The target is a bacterial protein with an HMA (heavy-metal-associated) domain, a small fold known for binding metal ions through cysteines. The site lies mostly on its helices and takes in the neighboring loops. The binder is a nanobody.

Target sequence: MAQVKKVTLNIQGMHCNSCASGIQMVLQSTDGVLNASANYDAKKGEVEFDEERTNIDAILKAIEQLGYKAMPQ

Starting nanobody: EVQLVESGGGLVQPGGSLTLSCAASGFTSDDYFMAWYRQAPGKKRELVAGVFYDGRAFYMDSVKGRFTISRDNAKNSVYLQMNSLRAEDTAVYYCAAAETGEDGRIEFYWGQGTLVTVSS

Computed backbone of the complex, before any changes:
Amino acid sequence: MAQVKKVTLNIQGMHCNSCASGIQMVLQSTDGVLNASANYDAKKGEVEFDEERTNIDAILKAIEQLGYKAMPQ
Amino acid sequence: EVQLVESGGGLVQPGGSLTLSCAASGFTSDDYFMAWYRQAPGKKRELVAGVFYDGRAFYMDSVKGRFTISRDNAKNSVYLQMNSLRAEDTAVYYCAAAETGEDGRIEFYWGQGTLVTVSS
């Protein structure tokens, strides 16, 4: 059975709205991610993922590869 | 209404080069993200490279060092320079964009795709 987890992230390094929109698009297209959102003004993201297909460390690494730092809230 | 139009696909030999272009129109602001994705036969669509409005780019490991993404904000265009092409690069390449609307919601846009075939 899928083990779905939802995590709120604090995201550092967002300087413009394209930062948030890019993070959201890339996370939404990542295997194992069921839903993702990012908000520039709040400096936050939210990710819902299937723990059998991915994990929080892989998601944080994907955000780091985009040039941002994310930490679970 | 946002529209994305790709061009530049074609047939090329291994080791060759192609430049893909994507002309964008209809964004409500200048602050939008653009990327290239690709879908090979029988595979899921995958991210290739992306570029933020300030010009900062990133690449997936499979293309790093061979592909260069760039954007010309004055022309609302994004480009993908593909060098040292391999058979595994054969795919339909999609231009993609994401924009935060005036209501705060992020919208995704996709082009129709342009076929790149790398074959002897």

Residues are numbered sequentially along each chain, without an antibody numbering scheme. The site runs from the target's polar Asn17 and Ser18, along a helix bearing Gly22, Met25 and Val26, and across to Leu66 and Tyr68. All structures and effects on binding are a prediction model's presumably reasonable estimates, and none is measured. Each round makes its swaps in the best design so far, called the parent.

## Round 1: positions 31, 100 and 108

Changing aspartate 31 to isoleucine, threonine 100 to leucine and phenylalanine 108 to serine gives a large predicted loss. In the parent, Asp31 hydrogen-bonds to the target's Asn17 and Ser18, Thr100 rests against Asn17, and Phe108 covers target Gln24, Met25 and Gln28. The variant cannot be placed reliably, plausibly because it loses both a polar anchor and an aromatic cover.

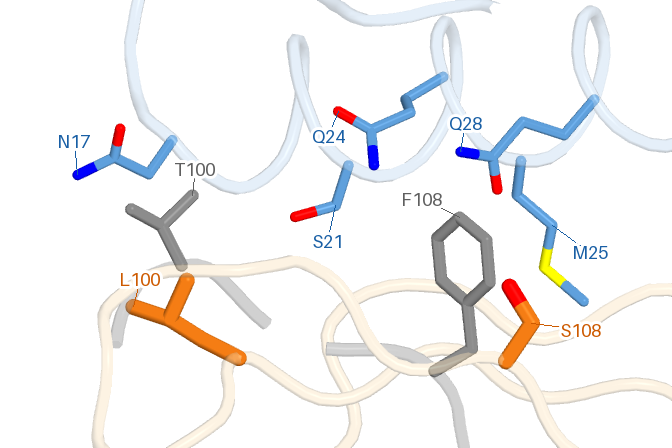
Phenylalanine 108 to serine and threonine 100 to leucine near target Asn17 and Met25, with old side chains gray, new ones orange and target residues blue. Throughout, dashed lines are the polar contacts of just the one model drawn; a bond that most other predictions lack is treated as absent in the text.

## Round 2: positions 56, 58 and 108

The swaps are arginine 56 to asparagine, phenylalanine 58 to leucine and phenylalanine 108 to tyrosine, and the predicted effect is negative. Tyr108 adds hydrogen bonds to target Gln24 and Gln28. However, Asn56 loses arginine's bonds to the target's Leu66 backbone and Tyr68, and Leu58 no longer reaches target Val26. Shortening these CDR2 side chains seems to cost more than the hydroxyl returns.

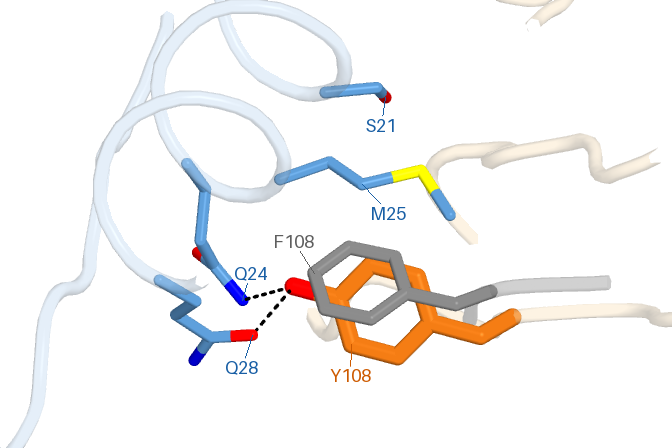
Phenylalanine 108 to tyrosine beside target Gln24, Met25 and Gln28.

## Round 3: positions 97, 98 and 100

Alanine 97 to leucine, alanine 98 to tryptophan and threonine 100 to isoleucine are together expected to hurt badly. The parent's Ala98, in CDR3, sits against target Ser21 and Met25, close enough for its backbone to hydrogen-bond to Ser21. Tryptophan probably cannot fit there, although no dependable pose emerges to show it.

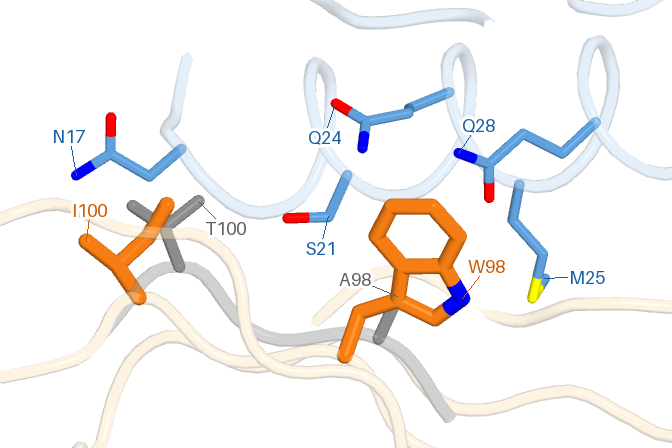
Alanine 98 to tryptophan and threonine 100 to isoleucine, with target Asn17, Ser21 and Met25.

## Round 4: positions 32 and 98

With tyrosine 32 to threonine and alanine 98 to arginine, the nanobody is predicted to bind much worse. Its placement becomes uncertain. Since Tyr32 only grazes target Ser18, suspicion falls on the long, charged arginine where a methyl group meets the target helix, though Tyr32 may also support its own loop.

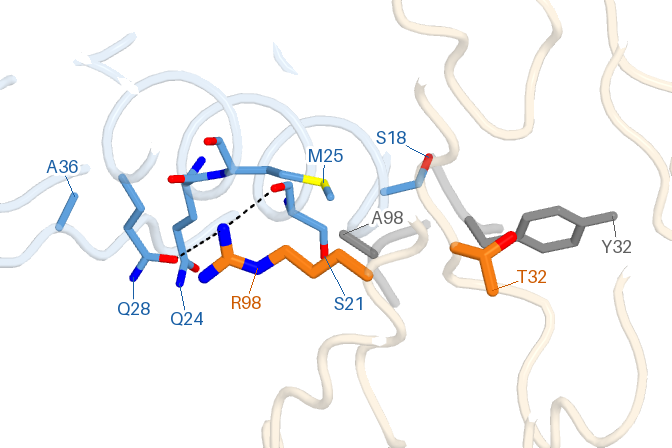
Alanine 98 to arginine and tyrosine 32 to threonine near target Ser18, Ser21 and Met25.

## Round 5: positions 33 and 56

Swapping phenylalanine 33 to arginine and arginine 56 to tryptophan is computed to be strongly unfavorable. The parent's Phe33 lies over target Ser18, Gly22 and Met25, where glycine's lack of a side chain leaves room for a ring. The variant has no trustworthy pose, but burying a charge there is probably costly, as is disturbing the hydrogen bonds of binder Arg56.

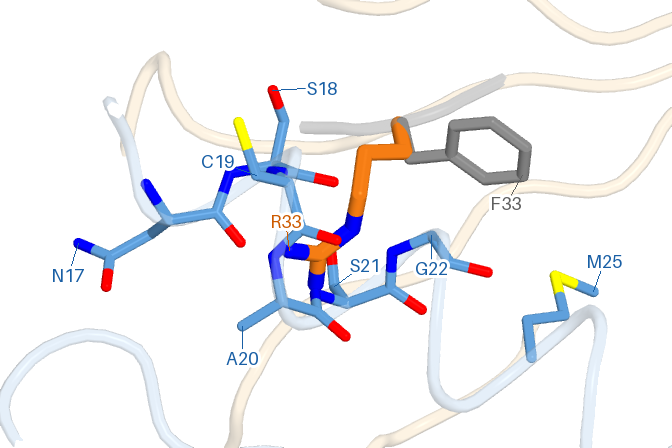
Phenylalanine 33 to arginine, laid onto the parent's pose, near target Ser18, Gly22 and Met25.

## Round 6: positions 33, 52 and 56

Phenylalanine 33 to tyrosine, phenylalanine 52 to histidine and arginine 56 to glutamine bring a large predicted loss. In the parent, Phe52 touches target Ser18, Cys19 and Tyr68, beside the patch under binder Phe33. Both rings become more polar, which may suit this surface poorly, and position 56 loses reach. No clear arrangement of the complex emerges.

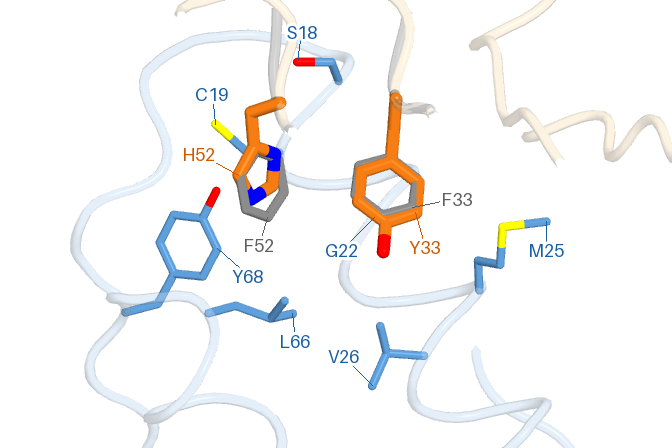
Phenylalanine 33 to tyrosine and phenylalanine 52 to histidine, with target Cys19, Gly22, Met25 and Tyr68.

## Round 7: positions 33 and 56

For phenylalanine 33 to methionine with arginine 56 to valine, the predicted effect is strongly negative. The binding pose is again unresolved. Methionine is nonpolar but offers no flat face to target Gly22, and valine's side chain cannot hydrogen-bond to target Leu66 or Tyr68. Either change could be responsible.

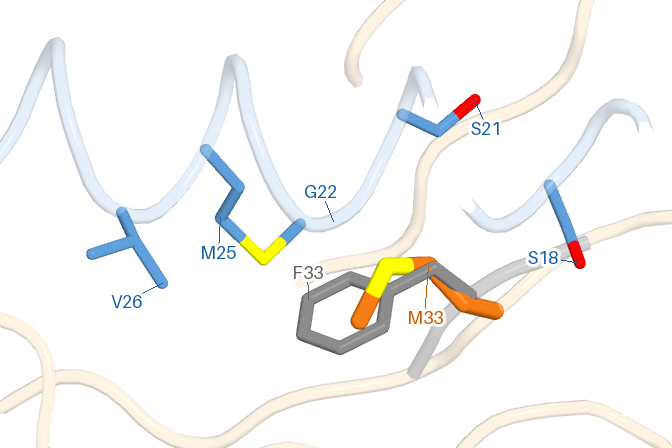
Phenylalanine 33 to methionine near target Gly22, Met25 and Val26.

## Round 8: positions 53 and 99

Changing tyrosine 53 to arginine and glutamate 99 to alanine gives a predicted gain. The binder's Arg53 keeps the backbone hydrogen bond to target Ser18 and adds contact with Cys16. Ala99, like the glutamate, only brushes target Ser21. Nearby, binder Asp31 gains a bond to target Asn17 while giving up some contact with Cys16 and Ser18. The added reach or the more positive charge may account for the gain. Both swaps enter the new parent.

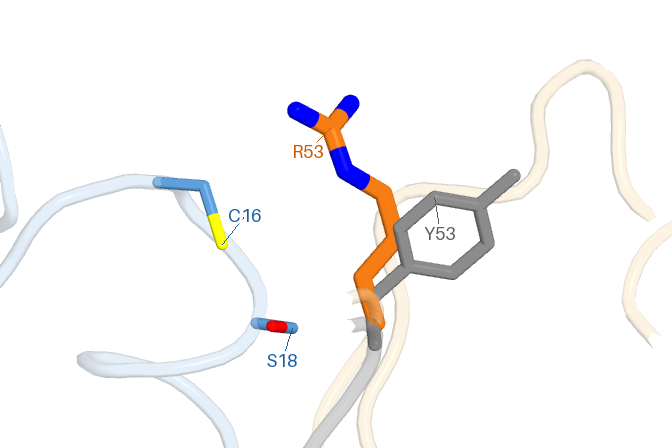
Tyrosine 53 to arginine beside target Cys16 and Ser18.

## Round 9: positions 52 and 108

Phenylalanine 52 to arginine and phenylalanine 108 to tryptophan are expected to hurt considerably. Arg52 finds a hydrogen bond to the target's Leu66 backbone but leaves Ser18 and Cys19, while Trp108 loses target Gln24. Binder Asp31 also lets go of target Asn17. The new bond apparently cannot repay these losses.

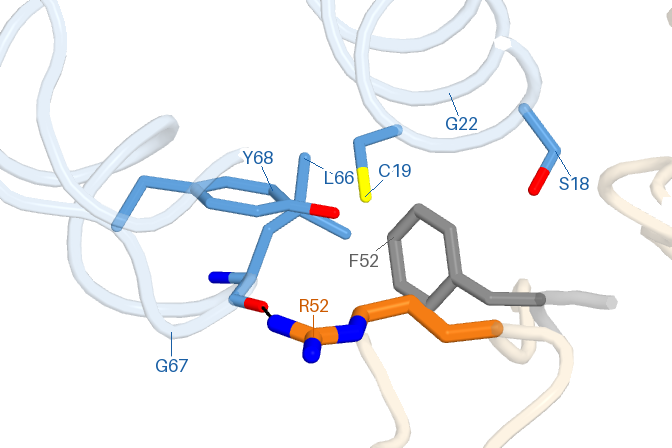
Phenylalanine 52 to arginine among target Ser18, Cys19, Leu66 and Tyr68.

## Round 10: positions 56 and 58

A variant carrying arginine 56 to methionine and phenylalanine 58 to valine is predicted to bind far worse. Met56 lies against target Tyr68 without arginine's hydrogen bonds, and Val58 keeps target Leu66 but loses Val26. As in round 2, this edge of the site seems to need polar bonding, a broad side chain, or both.

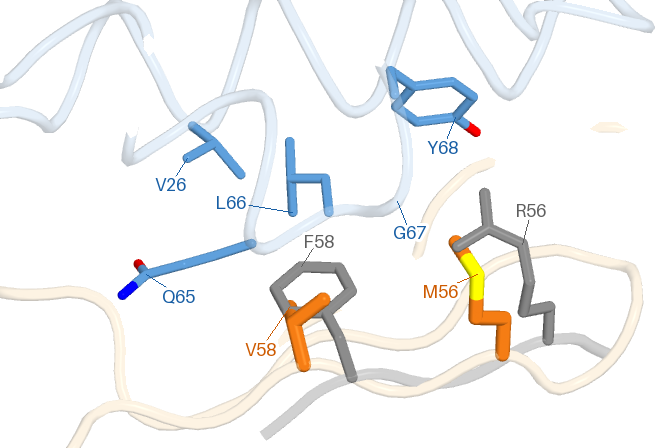
Arginine 56 to methionine and phenylalanine 58 to valine, with target Val26, Leu66 and Tyr68.

## Round 11: positions 101 and 106

Swapping glycine 101 to leucine and isoleucine 106 to alanine is computed to be favorable. Leu101 makes no lasting contact, and Ala106 keeps target Ser21 while losing Ala20 and Gln24, so the local contacts do not explain the gain. Elsewhere, binder Phe33 reaches target Val26, and binder Asp31 shifts from target Asn17 toward Cys16 and Ser18. A reshaped CDR3 may let the interface settle differently. Both swaps are carried forward.

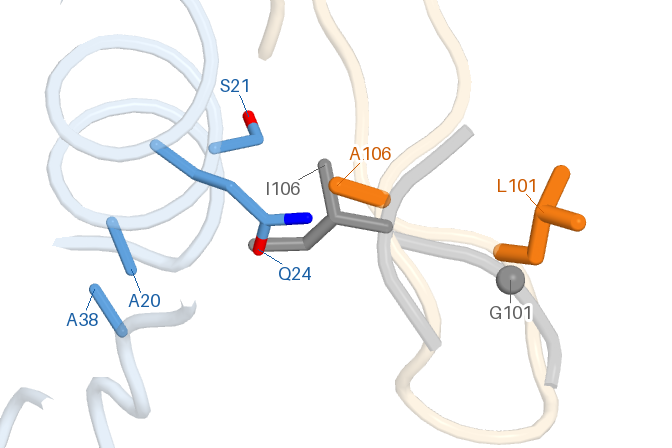
Isoleucine 106 to alanine and glycine 101 to leucine, with target Ala20, Ser21 and Gln24.

## Round 12: positions 52 and 109

The swaps are phenylalanine 52 to valine and tyrosine 109 to isoleucine, and the predicted loss is large. The parent's Phe52 spans target Cys19, Leu66 and Tyr68, whereas valine merely skims Ser18 and Tyr68. Binder Tyr109 has little contact to lose, so the space vacated at 52 is the likelier cause.

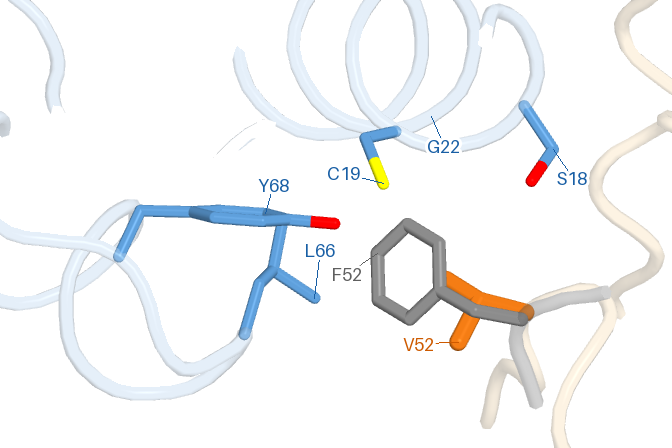
Phenylalanine 52 to valine near target Cys19, Leu66 and Tyr68.

## Round 13: positions 31, 56 and 108

Aspartate 31 to threonine, arginine 56 to methionine and phenylalanine 108 to tryptophan have a strongly negative predicted effect. The variant finds no convincing position on the target. The parent's Asp31 bonds to the backbone and side chain of target Ser18, near the start of a helix, where exposed amide groups generally welcome a carboxylate. Threonine may be a poor substitute, and binder Arg56's bond to target Tyr68 is forfeited too.

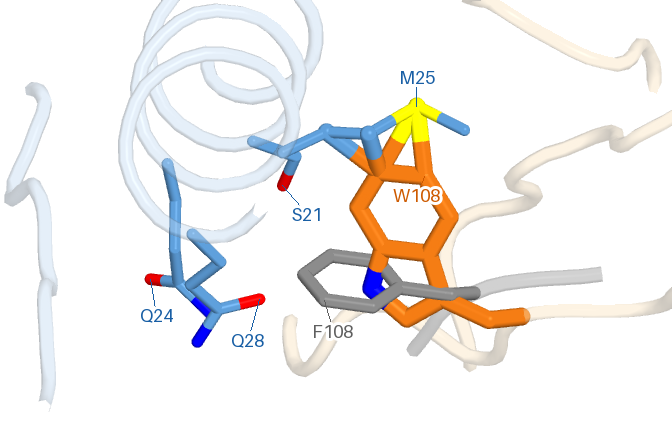
Phenylalanine 108 to tryptophan beside target Gln24, Met25 and Gln28.

## Round 14: positions 31 and 33

Changing aspartate 31 to tyrosine and phenylalanine 33 to asparagine is expected to hurt greatly. CDR1 gives up both the carboxylate that holds target Ser18 and the ring that covers Gly22, Met25 and Val26. Removing the two together plausibly explains why the modelled complex has no settled geometry.

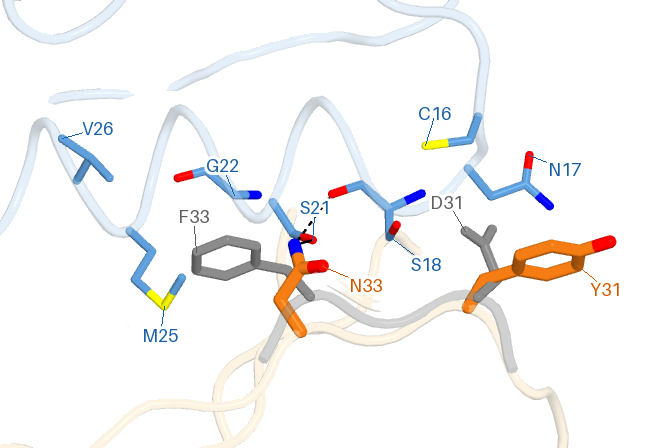
Phenylalanine 33 to asparagine and aspartate 31 to tyrosine, with target Cys16, Ser18, Gly22 and Met25.

## Round 15: positions 52 and 97

With phenylalanine 52 to arginine and alanine 97 to isoleucine, the design is predicted to bind worse. Arg52 again bonds to the target's Leu66 backbone and abandons Cys19, while Ile97 remains at the fringe of target Met25. The loss is milder than in round 9, but both the parent and the accompanying swap differ, so the reason is uncertain.

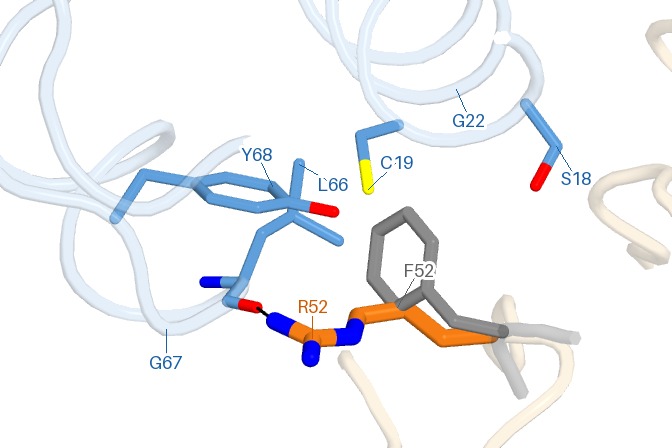
Phenylalanine 52 to arginine near target Cys19, Leu66 and Tyr68.

## Round 16: positions 32 and 58

Tyrosine 32 to serine with phenylalanine 58 to methionine is computed to be very unfavorable. The direct contacts hardly explain it: Ser32 still grazes target Ser18, and Met58 still meets target Leu66. Farther away, binder Ala98 loses its backbone bond to target Ser21, and binder Phe108 leaves target Gln28. One or both of the replaced rings may help hold the nanobody in position.

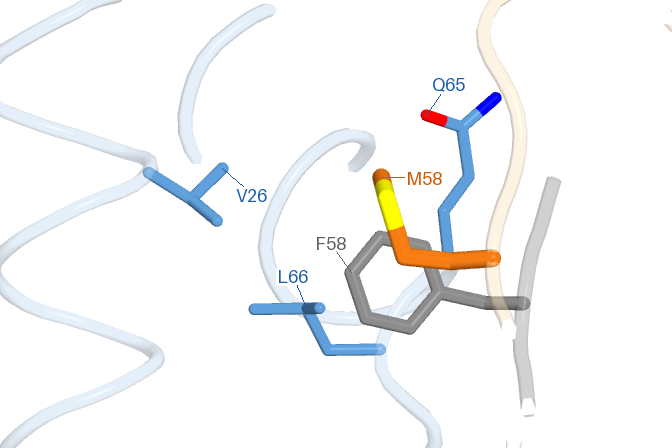
Phenylalanine 58 to methionine beside target Val26, Gln65 and Leu66.

## Round 17: positions 52, 102 and 103

Phenylalanine 52 to tryptophan, glutamate 102 to aspartate and aspartate 103 to serine are together expected to help. Trp52 lies against target Cys19, Gly22 and Tyr68 and hydrogen-bonds to the Leu66 backbone. Its indole thus combines the aromatic packing of phenylalanine with the kind of bond arginine makes here. Binder positions 102 and 103 have no stable target contact before or after, making Trp52 the likely contributor, although it is not tested alone. All three swaps pass into the parent.

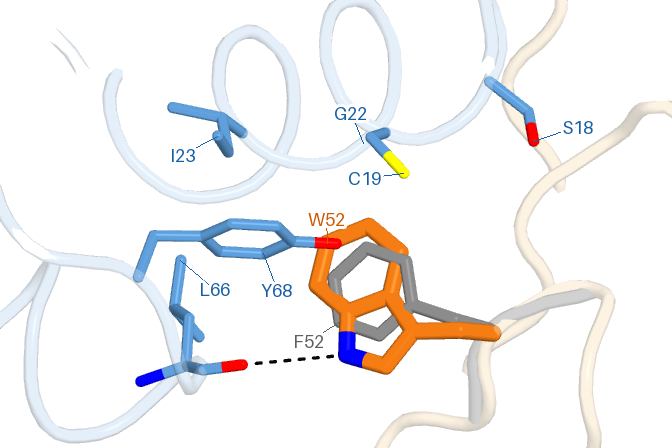
Phenylalanine 52 to tryptophan among target Cys19, Gly22, Leu66 and Tyr68.

## Round 18: positions 98 and 100

Swapping alanine 98 to serine and threonine 100 to asparagine gives a predicted loss. Ser98 makes hydrogen bonds to target Ser21 and Gly22, while Asn100 loses threonine's bond to the target's Asn17 backbone. A buried hydroxyl must shed its water, so its new bonds may bring too little to offset that loss.

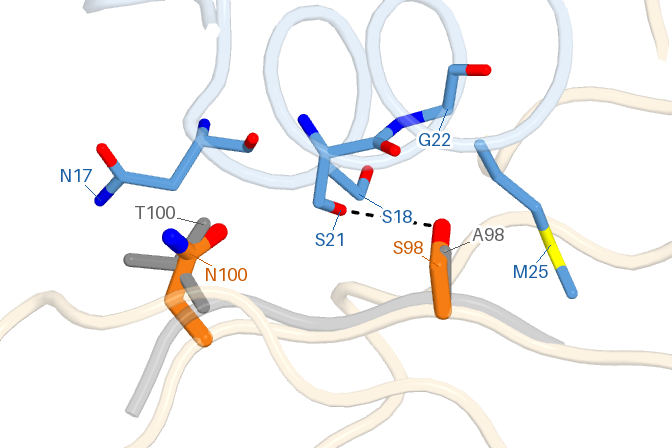
Alanine 98 to serine and threonine 100 to asparagine, with target Asn17, Ser21 and Gly22.

## Round 19: positions 31, 56 and 58

For aspartate 31 to leucine, arginine 56 to tyrosine and phenylalanine 58 to tyrosine, the predicted effect is strongly negative. Leucine cannot reproduce aspartate's side-chain bonds to target Ser18, and the tyrosines alter the groups facing target Tyr68 and Leu66. The pose is too uncertain to separate these effects, and the parent stands.

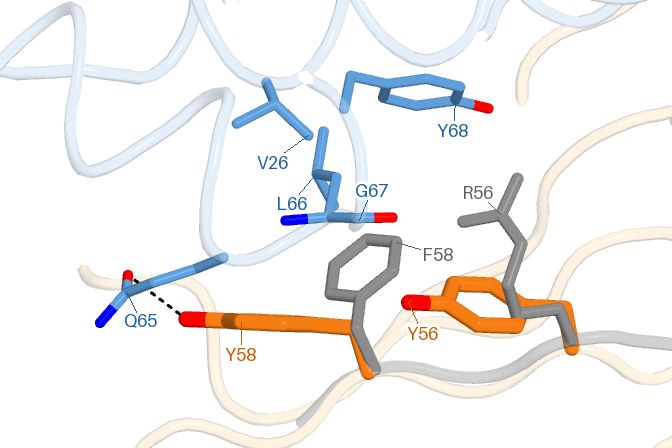
Phenylalanine 58 to tyrosine and arginine 56 to tyrosine near target Val26, Leu66 and Tyr68.

## The resulting design

The best design comes from round 17 and is predicted to bind far better than the starting nanobody, with a confidently modelled interface. It carries Arg53 and Ala99 from round 8, Leu101 and Ala106 from round 11, and Trp52, Asp102 and Ser103 from round 17.

Final sequence: EVQLVESGGGLVQPGGSLTLSCAASGFTSDDYFMAWYRQAPGKKRELVAGVWRDGRAFYMDSVKGRFTISRDNAKNSVYLQMNSLRAEDTAVYYCAAAATLDSGRAEFYWGQGTLVTVSS

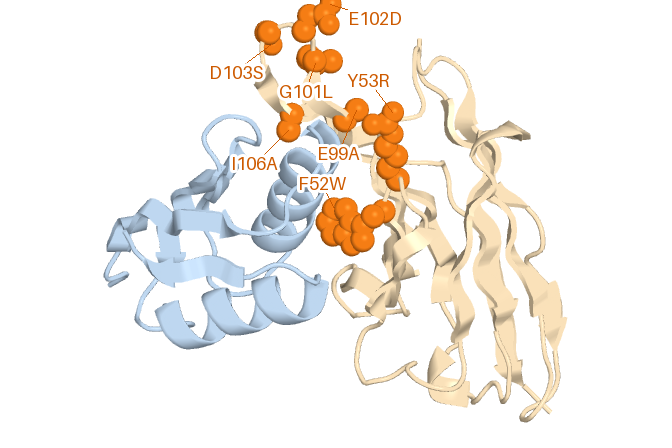
The whole final complex, with the target pale blue, the binder pale orange and side chains that differ from the start as orange spheres.

## What the target wants

The predictions favor aromatic cover across the middle of the site: binder Phe33 over target Gly22, Met25 and Val26, binder Phe108 over target Gln24, Met25 and Gln28, and binder Phe58 against target Leu66. At binder position 52 they favor tryptophan, a large ring that can also donate a hydrogen bond. The framework's Tyr37, Leu47 and Trp110 touch the target as well, but are untested.

At the edges, the preferred binder residues are polar: Asp31 for target Ser18, Thr100 for target Asn17, and Arg56 for target Tyr68. Binder position 98, tight against the helix, fares best as alanine, while 99 and 101 to 103, with little direct contact, accept change.

Because the swaps come in groups, each preference is an inference. Taken together, the predictions argue against bulk at binder position 98, against small or charged replacements for the central rings, and against giving up established contacts merely to add a hydrogen bond.